Scientist: The target is an AbiEii-type nucleotidyl transferase toxin from Onygenales, possibly just one domain. The site spans strands, loops and helices, and we start from a 73-residue minibinder.

Target: MTTILTIAELSLAATTLARALTACHAEYAIIGGAGVALHAQRFNLTAHPTADIDAIIQPNPARGINADSISRTLRTEFPDQFTSVSQYGVSLPAILLQRGDQPLVVEIELFDVETWPGRPQYDLSRASNARRAVQVGGQTVHVMSVAWLLREKIVTQAQREGSKKEASDILDITCLATIASDRELDCETEEFVRALRRLLEKRPELEESLRRVVKYTNDFERVAECGFAKTKSFKTGQ

Starting binder: MGVMRVYLLAKFLIEVALENGLTSYEEVRSSDNPEVREIRRNLRELFDESAVPYITYKDLLKAVLEREKRKRR

Predicted starting complex, target first:
């Protein structure tokens, strides 16, 4: 039960969240479909529509900051901009916007590595988890890098194959693969290789774009493991 | 997106379970305590609906249980 955001609404939601997180002294990065859409905006591309905003929070024990504490702080310290949404007796923060005369509630999910220690990709202190400062209406919004988002989406689409969310994952991958730099993604983990192979089996039309962005070191076995055809050259610009 | 809703409901389940003296995954999974049973049913439903990536239902509960037990020491 979510409402698809226009680009203007997404921009307003993202900047509202960014200002509040900055005021809380929280290091953060937007992820998920919202992150994809903000990168697509930079390149005048159309991303898959999104209805919510997900973000990573970097824990800071000295300031009492983590995803859980920030979730509460947004609702208590910024009540003009944030409200609560509840299901099964649990509540989450949401951004309160207007769509004409109607309230528009934009759900937020905040993640951190303390909550999800098996997901080291949430640890913003690691160099491999790079963020990009994106300008949104003249305001800085921190978003996870294109490479990070693309890797995350490739792994996620395989993990939730058959679900309602698979199609949107694949659309986001298509968008991100257009934006990503040549050879930006390493095929270093078995999990990523399996996910990429499965994706290419389902969507062989993505081979050309993903071949451009996945890093090769002329290792034909690694190329074959990812599901790319061995006979094509990756070094020429044709 | 529902992954944080799932996490928060799991946390609620574990909080109630710990308040009732249930301290292991098997105790939480098998308890017939009415409060625990109701929350556990809701959590299973939400977990299935949310298509949670990266973690199984069992591993989620175990992780949340260990985290909540550490907070109480």
């Amino acid at each position: 039960m979510t409402t698809i955001l226009t680009i203007a609404e997404l921009s307003l939601a993202a900047t509202t969240l960014a200002r509040a997180l900055t005021a809380c002294h929280a290091e953060y990065a937007i992820i998920g479909g919202a992150g994809v859409a903000l990168h697509a905006q930079r390149f005048n591309l159309t991303a898959h529509p999104t209805a919510d905003i997900d973000a990573i929070i970097q824990p800071n024990p000295a300031r009492g900051i983590n995803a859980d504490s920030i979730s509460r702080t947004l609702r208590t310290e910024f009540p003009d901009q944030f409200t609560s949404v509840s299901q099964y007796g649990v509540s989450l923060p949401a951004i309160l916007l207007q769509r004409g005369d109607q309230p528009l509630v934009v759900e937020i999910e905040l993640f951190d590595v303390e909550t999800w220690p098996g997901r080291p990709q949430y640890d913003l202190s690691r160099a491999s988890n790079a963020r990009r400062a994106v300008q949104v209406g003249g305001q800085t919004v921190h978003v996870m890098s294109v490479a990070w988002l693309l890797r995350e989406k490739i792994v996620t689409q395989a993990q939730r194959e058959g679900s309602k969310k698979e199609a949107s994952d694949i659309l986001d991958i298509t968008c991100l693969a257009t934006i990503a730099s040549d050879r930006e993604l390493d095929c270093e983990t078995e999990e990523f290789v399996r996910a990429l192979r499965r994706l290419l089996e389902k969507r062989p039309e993505l081979e050309e774009s993903l071949r451009r962005v996945v890093k090769y070191t002329n290792d034909f076995e690694r190329v074959a493991e990812c599901g790319f055809a061995k006979t094509k050259s990756f070094k020429t610009g044709q | 997106m529902g992954v944080m809703r799932v996490y928060l409901l799991a946390k609620f389940l574990i909080e109630v379970a710990l308040e009732n003296g249930l301290t292991s995954y098997e105790e939480v999974r098998s308890s017939d305590n009415p409060e625990v049973r109701e929350i556990r049913r809701n959590l299973r439903e939400l977990f299935d609906e949310s298509a949670v990536p990266y973690i199984t239902y069992k591993d989620l509960l175990k992780a949340v249980l260990e985290r909540e037990k550490r907070k109480r020491r």

Colleague: All structures and outcomes here are computed, not measured. Mutated residues are the binder's; the partners they contact are the target's.

Scientist: Take Asn42→Lys + Glu45→Gly + Leu46→Met, in helix 3. Asn42 and Leu46 rest against the target's Tyr88, which Glu45 only grazes. Is binding predicted to weaken or strengthen?

Colleague: It weakens greatly, and no reliable pose emerges. Tyr88 may lose its support, but no single mutation can be blamed.

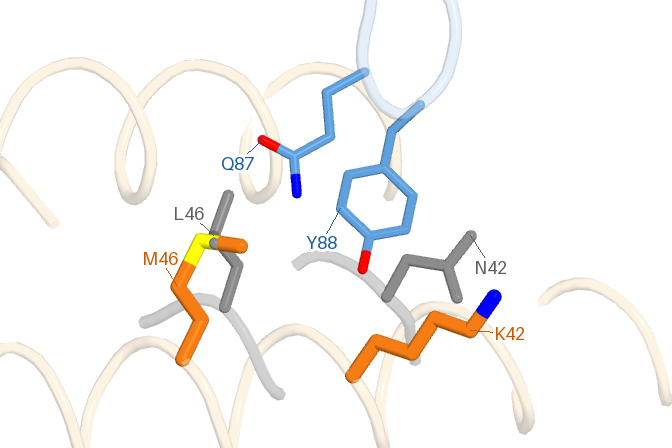
Leu46→Met and Asn42→Lys by Gln87 and Tyr88, with old side chains gray, new ones orange and target residues blue. Only one of the repeated predictions is pictured each time, with dashes for its possible hydrogen bonds; the text counts only contacts that most of the models share.

Scientist: The binder's loop residue Tyr54 lies against Arg119, Glu152, Val155 and Gln159, hydrogen-bonding to Glu152, Thr156 and, by backbone, Gln159. Is Tyr54→Glu tolerated?

Colleague: No, predicted affinity plunges, with no convincing placement. Glutamate lacks the ring and probably repels Glu152.

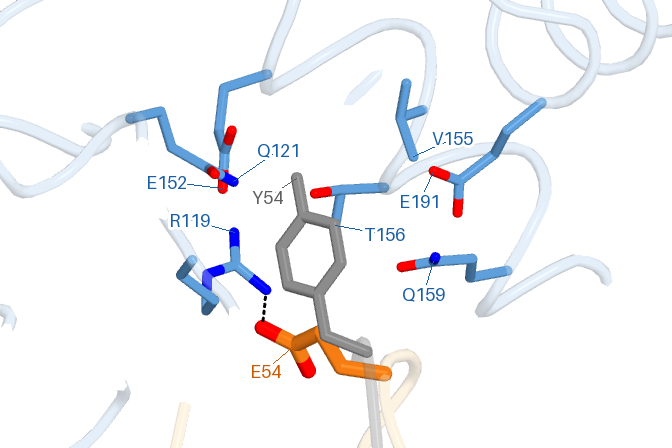
Tyr54→Glu among Arg119, Glu152, Thr156 and Gln159.

Scientist: Ala51, in that loop, touches Arg160. Is Ala51→Ser predicted to improve on the starting design?

Colleague: No, they are roughly equal. Serine touches Lys165 instead, apparently an even trade, so alanine stays.

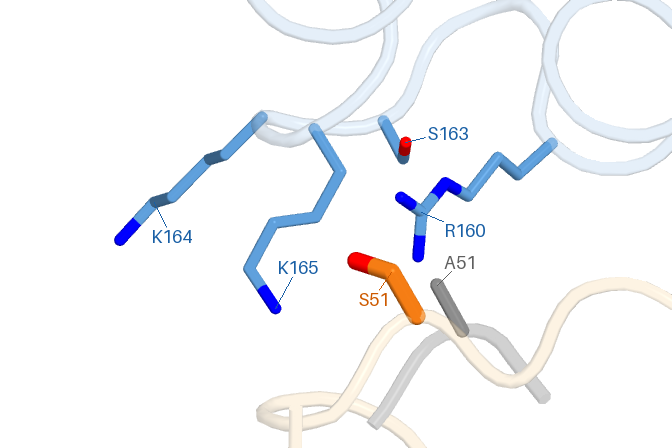
Ala51→Ser near Arg160 and Lys165.

Scientist: Val3, in helix 1, contacts Phe111 and Trp116 and makes a backbone hydrogen bond to Glu109. Any penalty from Val3→Glu?

Colleague: None; it's a large predicted bonus, making this the best design so far. Glu3 gives up Trp116 but keeps the other contacts and forms a salt bridge with Arg119, the likely reason. The binder's Pro53 and Tyr54 also gain hydrogen bonds to Arg119 and Gln121, respectively.

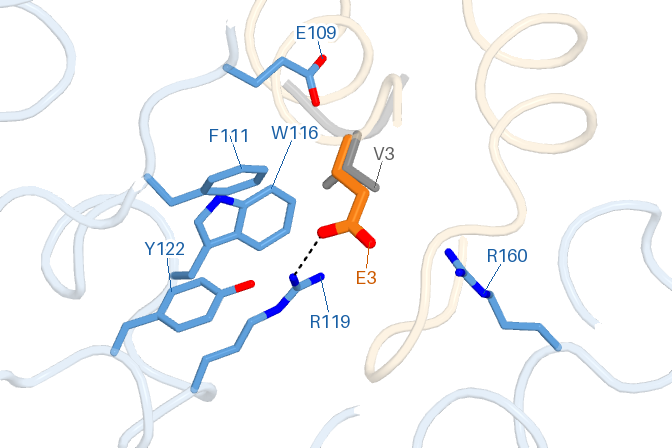
Val3→Glu with Glu109, Phe111, Trp116 and Arg119.

Scientist: With Glu3 in place, Tyr54 hydrogen-bonds to Gln121, Glu152 and Gln159. Does Tyr54→Leu weaken or strengthen the modelled association?

Colleague: It weakens it sharply. Leucine retains Arg119 and Gln159 but loses Gln121, Glu152, Val155 and Thr156. Hydrophobicity seemingly cannot replace tyrosine's reach and hydroxyl.

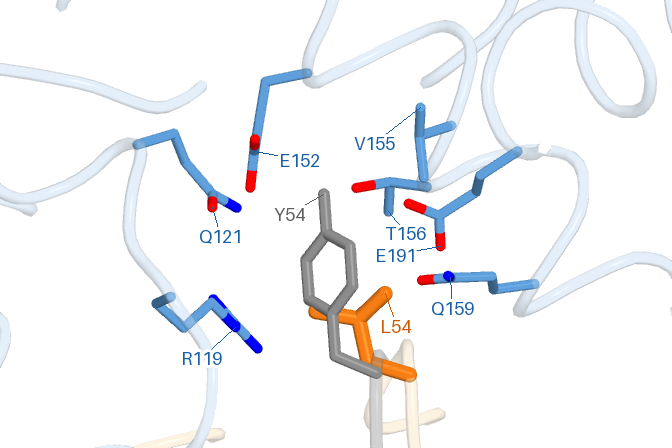
Tyr54→Leu among Arg119, Gln121, Glu152 and Gln159.

Scientist: Leu46 leans on Tyr88. Is Leu46→Thr tolerated?

Colleague: No, much predicted affinity is lost. Threonine scarcely reaches Tyr88; it is probably too short and polar to cover the ring.

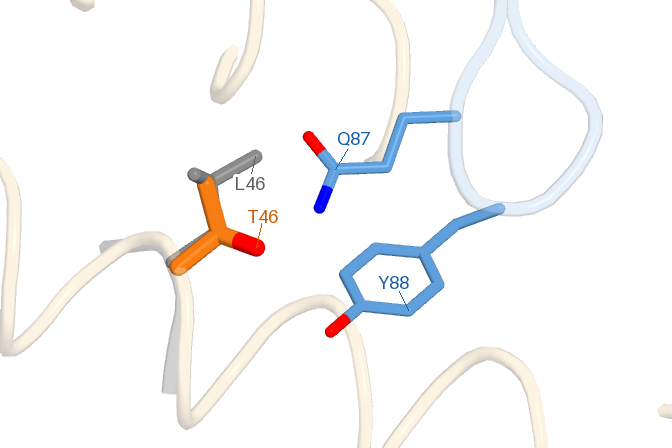
Leu46→Thr beside Gln87 and Tyr88.

Scientist: Tyr54→Glu returns, now alongside Glu3, replacing the ring between Arg119 and Gln159. Is this candidate predicted to be an improvement?

Colleague: No, a long step backward, again without a dependable pose. Glu3 apparently cannot compensate for the missing tyrosine.

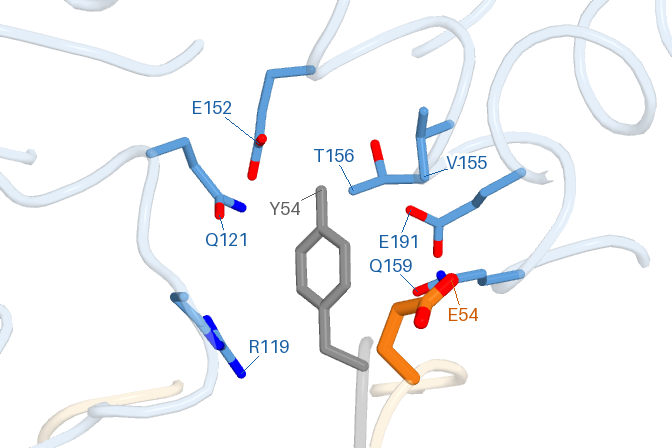
Tyr54→Glu near Gln121, Glu152 and Gln159, laid onto the earlier design's pose.

Scientist: Consider Leu46→Asn + Ser50→Asp + Ala51→Tyr. Leu46 contacts Tyr88, Ser50 brushes Arg160 and Lys165, and Ala51 meets Arg160. Any penalty?

Colleague: Yes, a heavy predicted one, leaving the pose uncertain. A polar residue at 46 or crowding at 51 could be responsible; the effects cannot be separated.

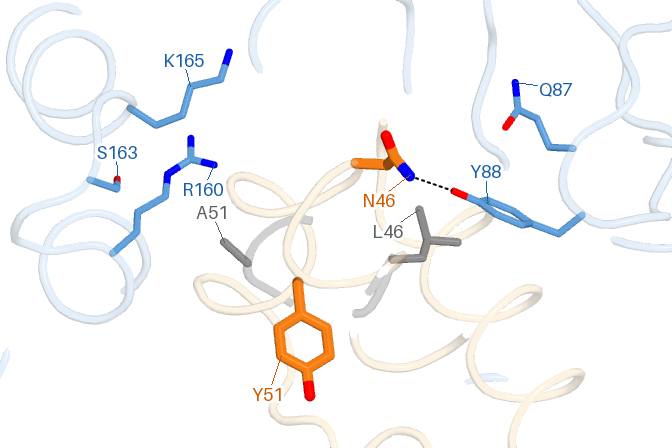
Ala51→Tyr and Leu46→Asn with Tyr88, Arg160 and Lys165.

Scientist: Next is Met1→Lys + Arg5→Trp + Phe12→Lys. Met1's backbone hydrogen-bonds to Lys165. Arg5 contacts Gln87, Leu92 and Glu109 and forms a salt bridge with Glu107, while Phe12 skims Val90. Weaker or stronger?

Colleague: Stronger, by prediction, and all three carry forward into the best design so far. Trp5 spreads over Val85, Ser86, Gln87, Val90, Ser91 and Leu92 and hydrogen-bonds to Glu107. Lys1 adds a backbone bond to Glu109, and Lys12 settles against Val90. The broad indole plausibly suits these strands, but the credit belongs to the set.

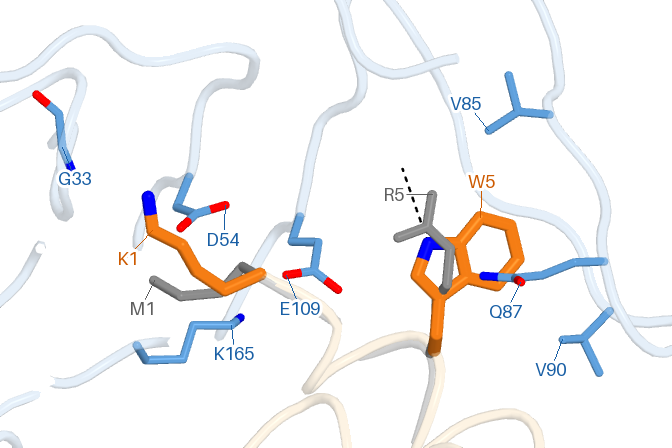
Arg5→Trp and Met1→Lys with Val85, Gln87, Glu109 and Lys165.

Scientist: Pro53 touches Thr156, and its backbone hydrogen-bonds to Arg119. Is Pro53→Arg tolerated?

Colleague: No, predicted affinity falls steeply. Arg53 meets Gln159 and Arg160 instead, and the binder's Lys1 and Glu3 lose their backbone bonds to the target. Proline's rigidity may position the loop, and added positive charge may be unwelcome near Arg160.

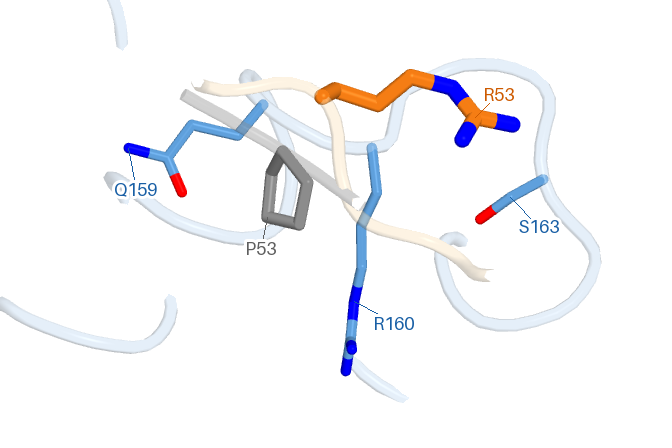
Pro53→Arg near Gln159 and Arg160, with the old binder laid onto the new pose.

Scientist: Is Leu46→Met alone, replacing the leucine against Tyr88, predicted to beat the best design so far?

Colleague: No, it's a step backward. Methionine touches both Tyr88 and Gln87, though Lys1 loses its Glu109 bond. The local contacts don't explain the decline; perhaps leucine's branched shape fits better.

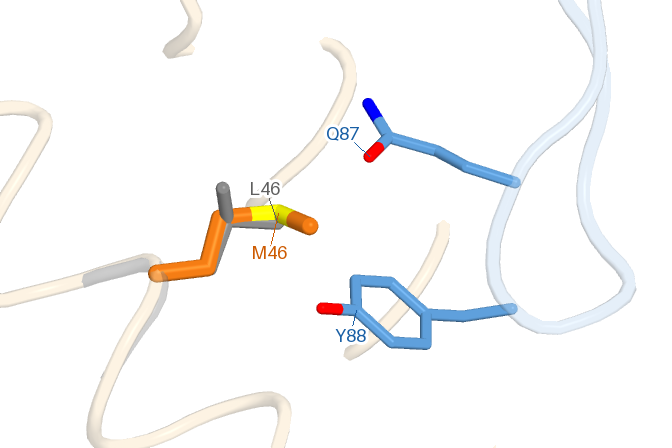
Leu46→Met beside Gln87 and Tyr88.

Scientist: Leu9, in helix 1, also rests on Tyr88. Any penalty from Leu9→Pro?

Colleague: Yes, a large predicted penalty. Proline touches Val90 instead, and the binder's Lys1, Met4 and Trp5 each lose a contact. Lacking an amide hydrogen, proline probably distorts the helix.

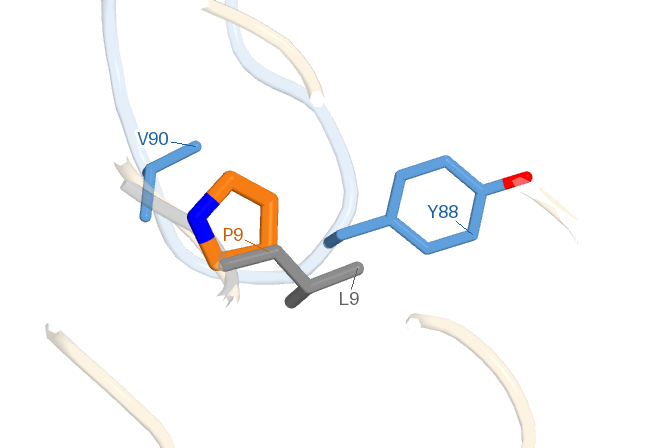
Leu9→Pro by Tyr88 and Val90.

Scientist: Take Met4→Lys + Trp5→Tyr + Tyr54→Glu. Met4 nestles among Leu92, Glu109, Leu110, Phe111, Thr115 and Trp116; Trp5 covers the strands; Tyr54 bonds to Gln121 and Glu152. Does predicted binding weaken or strengthen?

Colleague: It weakens drastically, with no trustworthy pose. Tyr54→Glu is damaging by itself, so the other two cannot be judged, although lysine seems ill suited to Met4's largely nonpolar surroundings.

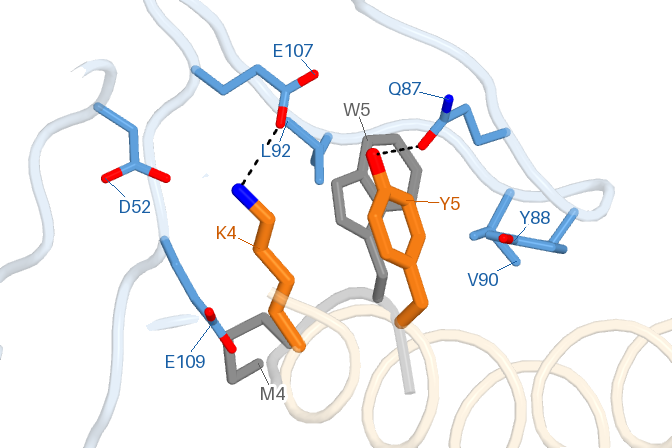
Trp5→Tyr and Met4→Lys with Gln87, Leu92, Glu107 and Glu109.

Scientist: Is Trp5→Glu tolerated, replacing the ring that spans Val85 to Leu92 and bonds to Glu107?

Colleague: No, predicted affinity drops. Glu5 keeps only Leu92, and Lys1 and Met4 lose their Glu109 bonds. Reduced coverage and repulsion from Glu107 and Glu109 are likely causes.

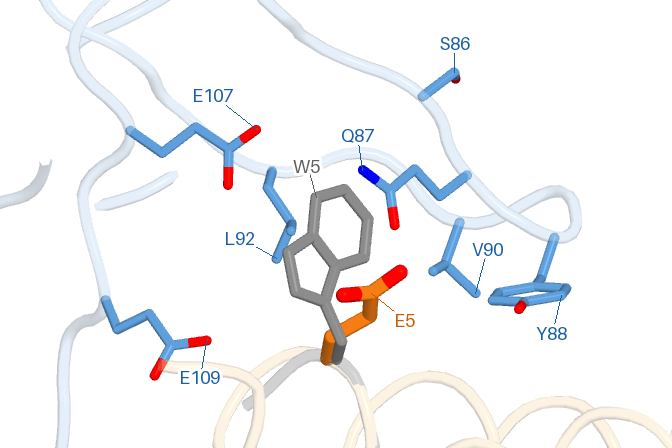
Trp5→Glu with Gln87, Leu92, Glu107 and Glu109.

Scientist: Consider Lys1→Leu + Tyr7→Asn + Leu9→Ser. Lys1's backbone bonds to Glu109 and Lys165, Tyr7 lies against Thr115 and Trp116, and Leu9 against Tyr88. A predicted improvement?

Colleague: No, a major setback. Leu1 loses Lys165, Asn7 loses Trp116, and Ser9 leaves Tyr88, hardly touching Val90. Uncovering two aromatic rings may be the cost, though the individual shares are unknown.

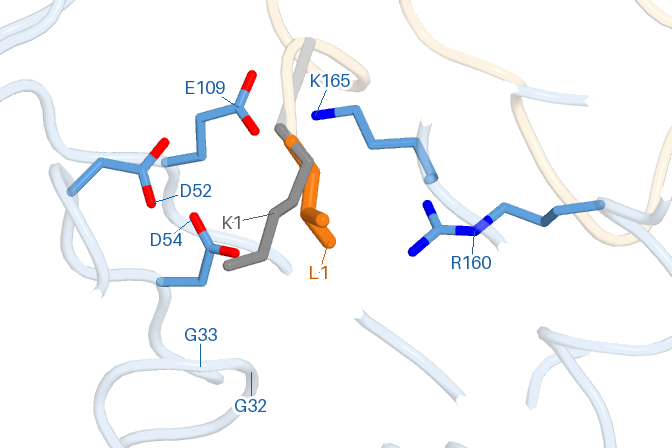
Lys1→Leu near Asp52, Glu109 and Lys165.

Scientist: Which design is best overall?

Colleague: The one carrying Met1→Lys + Val3→Glu + Arg5→Trp + Phe12→Lys, predicted to bind far better than the start, with a confidently modelled interface.

Final binder: KGEMWVYLLAKKLIEVALENGLTSYEEVRSSDNPEVREIRRNLRELFDESAVPYITYKDLLKAVLEREKRKRR

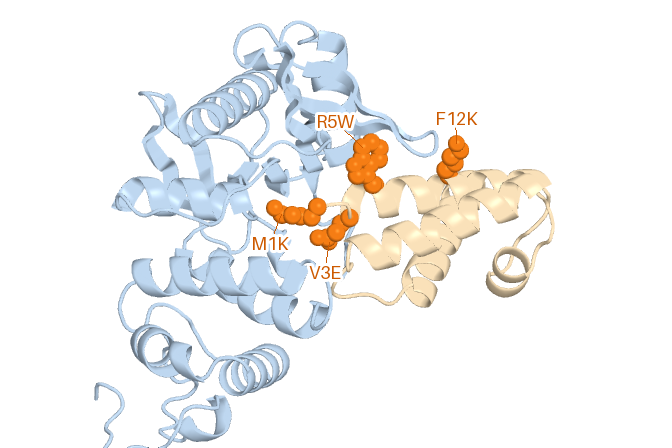
The final complex, target pale blue and binder pale orange, with side chains that differ from the start as orange spheres.

Scientist: So what does this target want?

Colleague: The predictions favor a binder whose first five residues make backbone hydrogen bonds to Glu109, with glutamate at 3 pairing with Arg119 and a broad ring at 5 covering the strands. They favor leucines at 9 and 46 against Tyr88, proline at 53, and tyrosine at 54 reaching Gln121 and Glu152. Met4 and Tyr7 cover Trp116, though neither is tested alone, and position 51 accepts alanine or serine.

They disfavor glutamate at 5 or 54, leucine at 54, arginine at 53, proline at 9, and even a mild substitution for Leu46.